The target is a SpoVT-AbrB domain-containing protein: MGKTTRKVQITGGSTFIVSLPPEWVKRNGITKGSEISISDDGNDLVISSSNPDLPEVSKKIIIPPNYTGKPLQRLLTSSYISGFDTLSIVSKEKMGSELRDDIKRFSKVVMGIEIIEETSKSVVLQNVLNVKTFPLSKAIRRMSLNVGTMIEDTIKAIEDYDEELFQNVIERDDEVDRYQWYIYREVKNHCQYEDSNVFMLVLSRILERMADHTVNICIAMKDRKAVNGRMEMIDNLKFSLDVYNHAVESFYSKNFKVLDGIINQKSEINERKFKLLKILSYDVVLSSIAEEISRIGLYGTDIAELAMDLILSDKLEFSVQ

The starting design is a 63-residue minibinder: SEYERRVREEYDHFMGAPGRARAHQVRLQEKDGGKDPEKFAMAVGILAEVARQYRAETERRLQ

The binder lays two helices across a mostly helical site. Target residues V198, L201 and V202 form a greasy centre, with Y184 and Y193 nearby and the charged R205, R209, R295 and D302 to one side. Residues numbered up to 63 below are the binder's, and higher numbers are the target's. All structures and binding outcomes here are computed, not measured.

The first incumbent, or best design so far, is the starting one. In its first helix A17 rests against D195, while E57 in the second has no steady partner. Is A17E+E57D predicted to bind more strongly or more weakly? Far more weakly, with no reliable pose. Glutamate may crowd and repel D195, though the two edits cannot be separated.

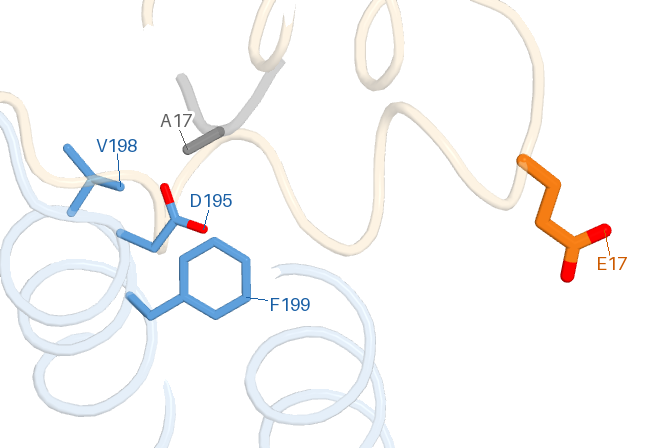
A17E on the incumbent's pose near D195, V198 and F199, with the old side chain gray, the new one orange and target residues blue. Only one of the repeated predictions is pictured each time, with dashes for its possible hydrogen bonds; the text counts only contacts that most of the models share.

K31 pairs with D302 and makes a backbone hydrogen bond to R295. D32 forms salt bridges with R209 and R295 and hydrogen bonds with H213 and Y299. Does K31R+D32S do anything to predicted binding? Yes, it weakens it greatly, leaving the placement uncertain. Arginine keeps its position positive, so suspicion falls on serine, which cannot replace those salt bridges.

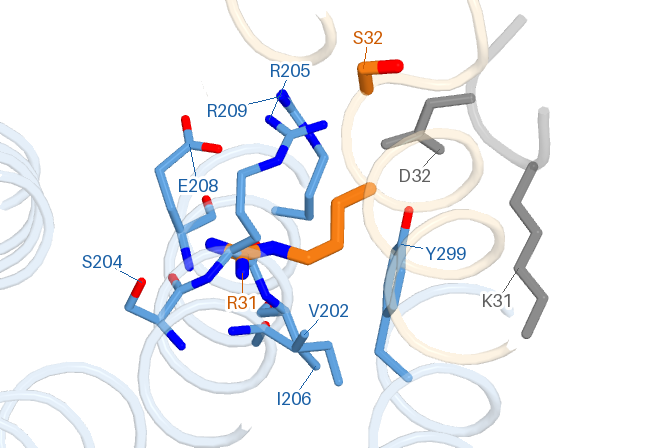
K31R+D32S on the incumbent's pose, with R205, R209 and Y299.

In the second helix, I46 nestles among I81, Y184, V187, K188 and L201, and Y54 leans on Y193. Is I46V+Y54A predicted to be the better binder? No, it is far worse and finds no dependable fit. Both edits remove packing surface, and either could be responsible.

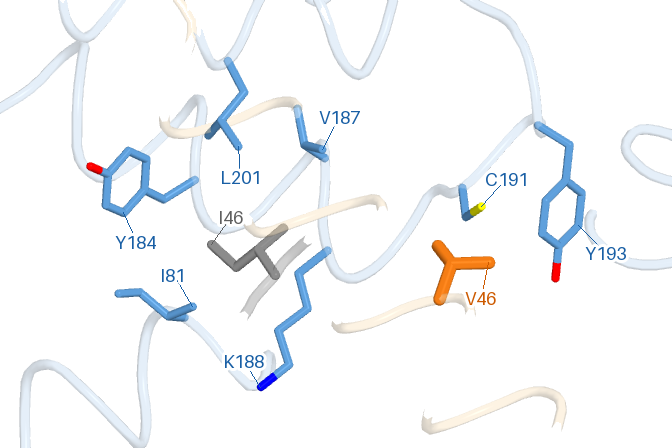
I46V on the incumbent's pose, among I81, Y184, V187, K188 and L201.

Q29 hydrogen-bonds to R205, and I46 occupies the pocket beside Y184. How does Q29E+I46F affect modelled binding? Very unfavourably, with no convincing complex. Glutamate should suit an arginine neighbour, so an oversized ring at 46 is the likelier culprit.

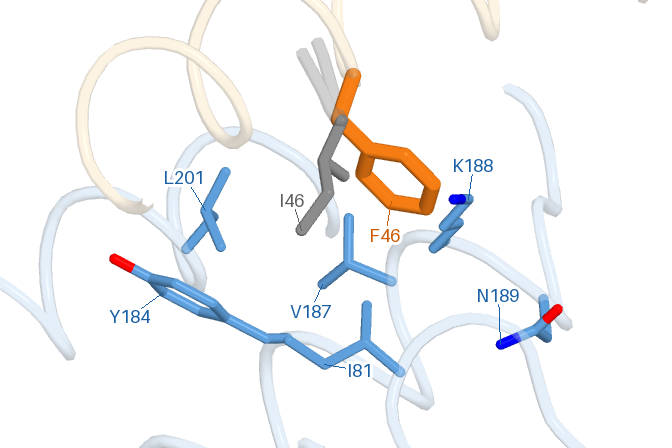
I46F on the incumbent's pose, near Y184, V187, K188 and L201.

Q25, in the first helix, lies against V202 and R205 and hydrogen-bonds to the latter. Is Q25M expected to be stronger or weaker than the incumbent? Stronger, and it becomes the new incumbent. Methionine gives up the hydrogen bond but keeps both packing partners, probably suiting valine and the arginine's hydrocarbon stem better than an amide does. K35 in the binder's loop also gains contacts with R205, R209 and D212.

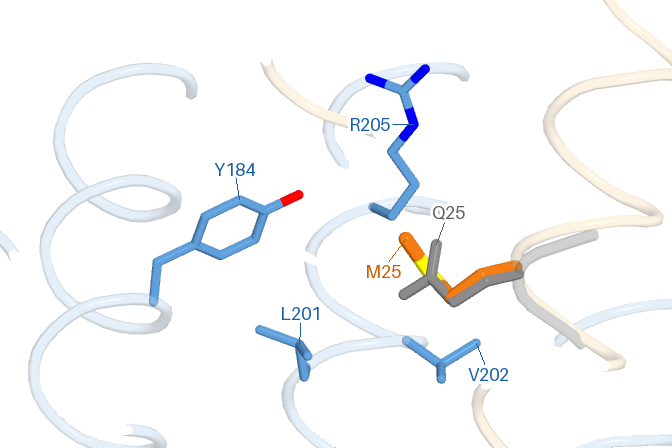
Q25M beside Y184, L201, V202 and R205.

Q53, in the second helix, only grazes K188 and C191. Does Q53R change predicted binding at all? Not really, so it is not kept. Arginine hydrogen-bonds to both backbones and a few contacts appear elsewhere, but F14 loses Y193. The gains and loss may cancel.

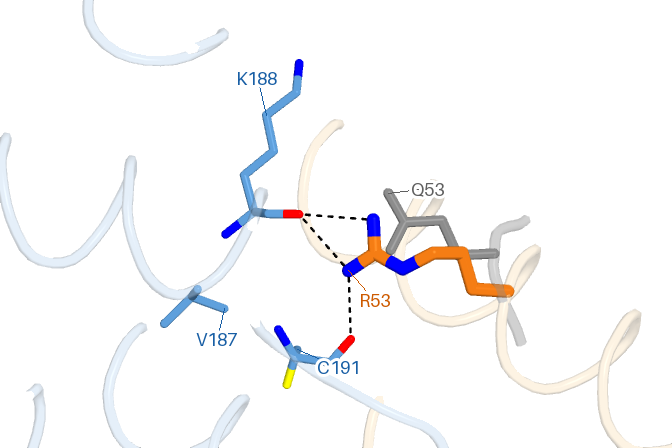
Q53R beside V187, K188 and C191.

Y54 sits against Y193 in a target loop. Is Y54F predicted to be the better binder? No, far worse. The pose shifts and the ring meets Q192 instead, while F14 loses Y193 and Q29 loses its bond to R205. The hydroxyl seems to matter, although the contacts do not show why.

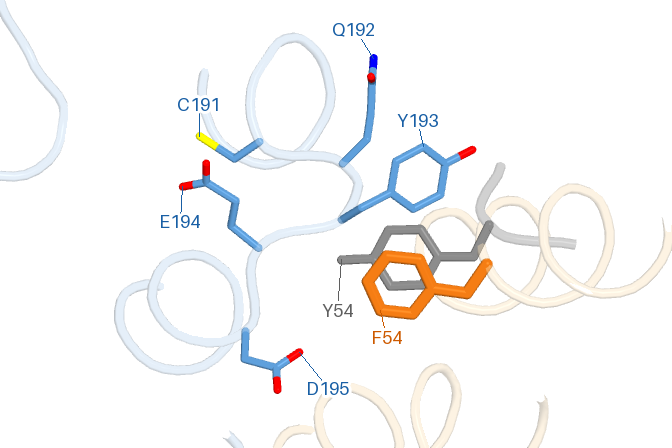
Y54F by the target's C191, Q192 and Y193.

L28 fits against I206, Y299 and D302, and E38, early in the second helix, pairs with R74. What is the expected effect of L28F+E38P? Binding suffers badly, and no trustworthy pose emerges. The ring may be too bulky, while proline removes a salt bridge and could disturb the helix.

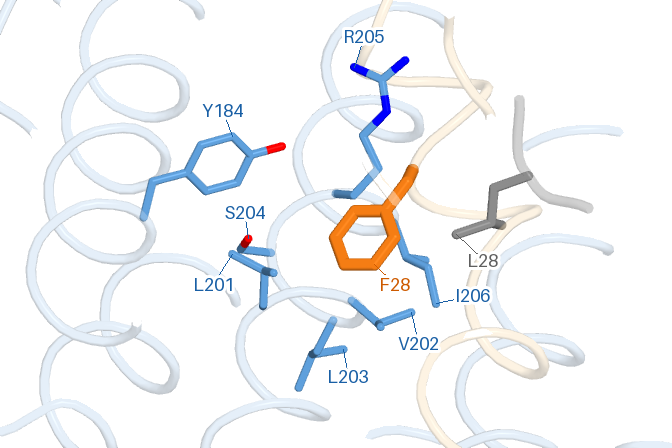
L28F on the incumbent's pose, near V202, R205 and I206.

D32 still bridges R209 and R295 and bonds to H213 and Y299. Is D32N modelled as stronger or weaker? Far weaker, without a settled position on the target. Asparagine is nearly the same size and can still hydrogen-bond, so this single edit points to the negative charge, in keeping with the earlier result involving serine.

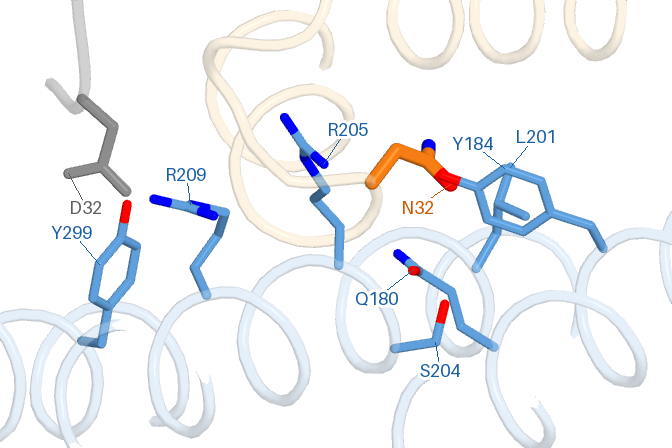
D32N on the incumbent's pose, with R205, R209 and Y299.

F14 in the first helix touches Y193, and A43 in the second sits against Y184. Does F14V+A43K alter predicted binding? Yes, it falls sharply, and the docking becomes unreliable. Valine may not reach Y193, or lysine may not fit where alanine did.

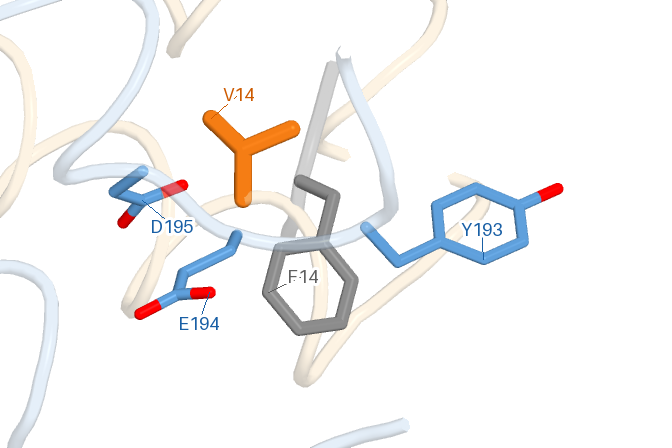
F14V on the incumbent's pose, near Y193, E194 and D195.

V50 contacts C191 and V198, while Q53 brushes K188 and C191. Is V50R+Q53F predicted to improve on the incumbent? No, it is far worse, with no credible arrangement. Position 53 has already tolerated a large side chain, so the charge forced into V50's greasy spot is more suspect, though phenylalanine is not cleared.

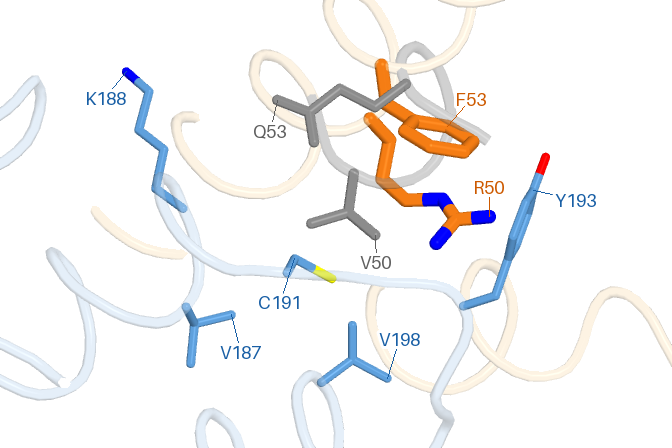
V50R+Q53F on the incumbent's pose, with K188, C191, Y193 and V198.

Within the first helix, P18 scarcely reaches V198, and K31 holds D302 and R295. How does P18L+K31E affect computed binding? Very favourably, and both edits join Q25M in the incumbent. L18 now packs against V198, and replacing proline probably steadies the helix. H13 gains a hydrogen bond to D195 and D36 one to R205, while H24 loses V202 and K35 loses D212. E31 trades a salt bridge for a like charge near D302, so the contacts show no benefit from it. Leucine is the easier explanation, but neither edit is tested alone.

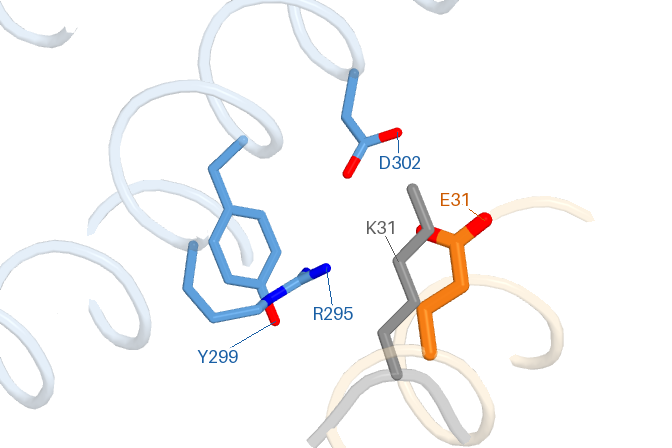
K31E with R295, Y299 and D302.

L18 now rests on V198. Is L18F predicted to be stronger or weaker? Weaker, so leucine stays. Phenylalanine makes no lasting target contact, and although A21 and L47 pick up V198, R20 loses its salt bridge to D309. The rigid ring probably fits less well than leucine.

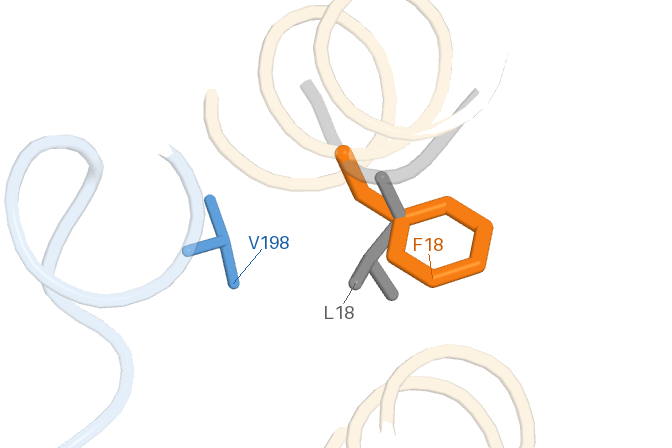
L18F beside V198.

E31 lies close to the similarly charged D302. Does E31L do anything to predicted binding? Yes, it weakens it severely, and no well-defined complex remains. Removing the apparent repulsion is no help. Since both lysine and glutamate support a pose, this position may need a polar side chain.

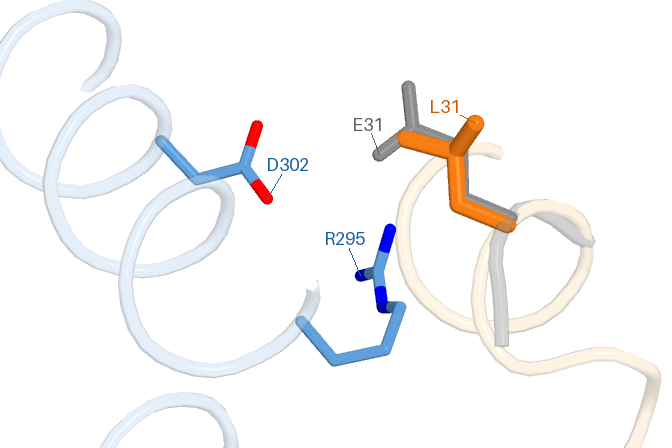
E31L on the incumbent's pose, near R295 and D302.

The best design overall carries P18L+Q25M+K31E, has a confidently modelled interface and is predicted to bind far better than the start: SEYERRVREEYDHFMGALGRARAHMVRLQEEDGGKDPEKFAMAVGILAEVARQYRAETERRLQ

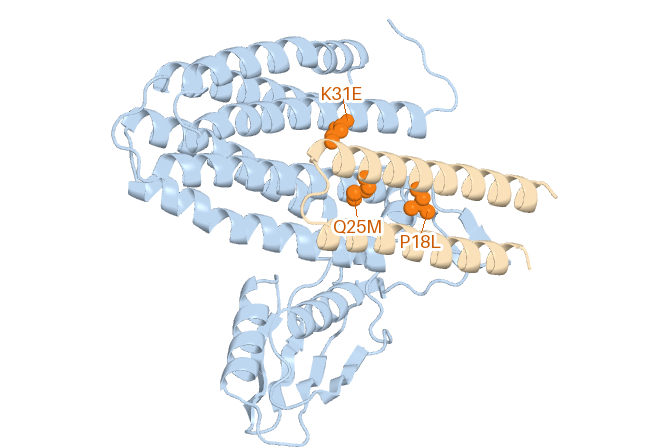
The final complex, with the target pale blue, the binder pale orange and side chains that differ from the start as orange spheres.

For this target, the predictions favour flexible, nonpolar side chains over the greasy centre: leucine at 18 against V198, and methionine at 25 against L201, V202 and R205. They also favour aspartate at 32 between R209 and R295, tyrosine at 54 against Y193, and a polar residue at 31. F14, A17, L28, A43, I46 and V50 supply further packing and seem best kept, though each was changed only alongside another edit. Position 53 accepts arginine without gain. The clearest things to avoid are neutralising D32, removing the hydroxyl of Y54, and placing phenylalanine at 18 or leucine at 31.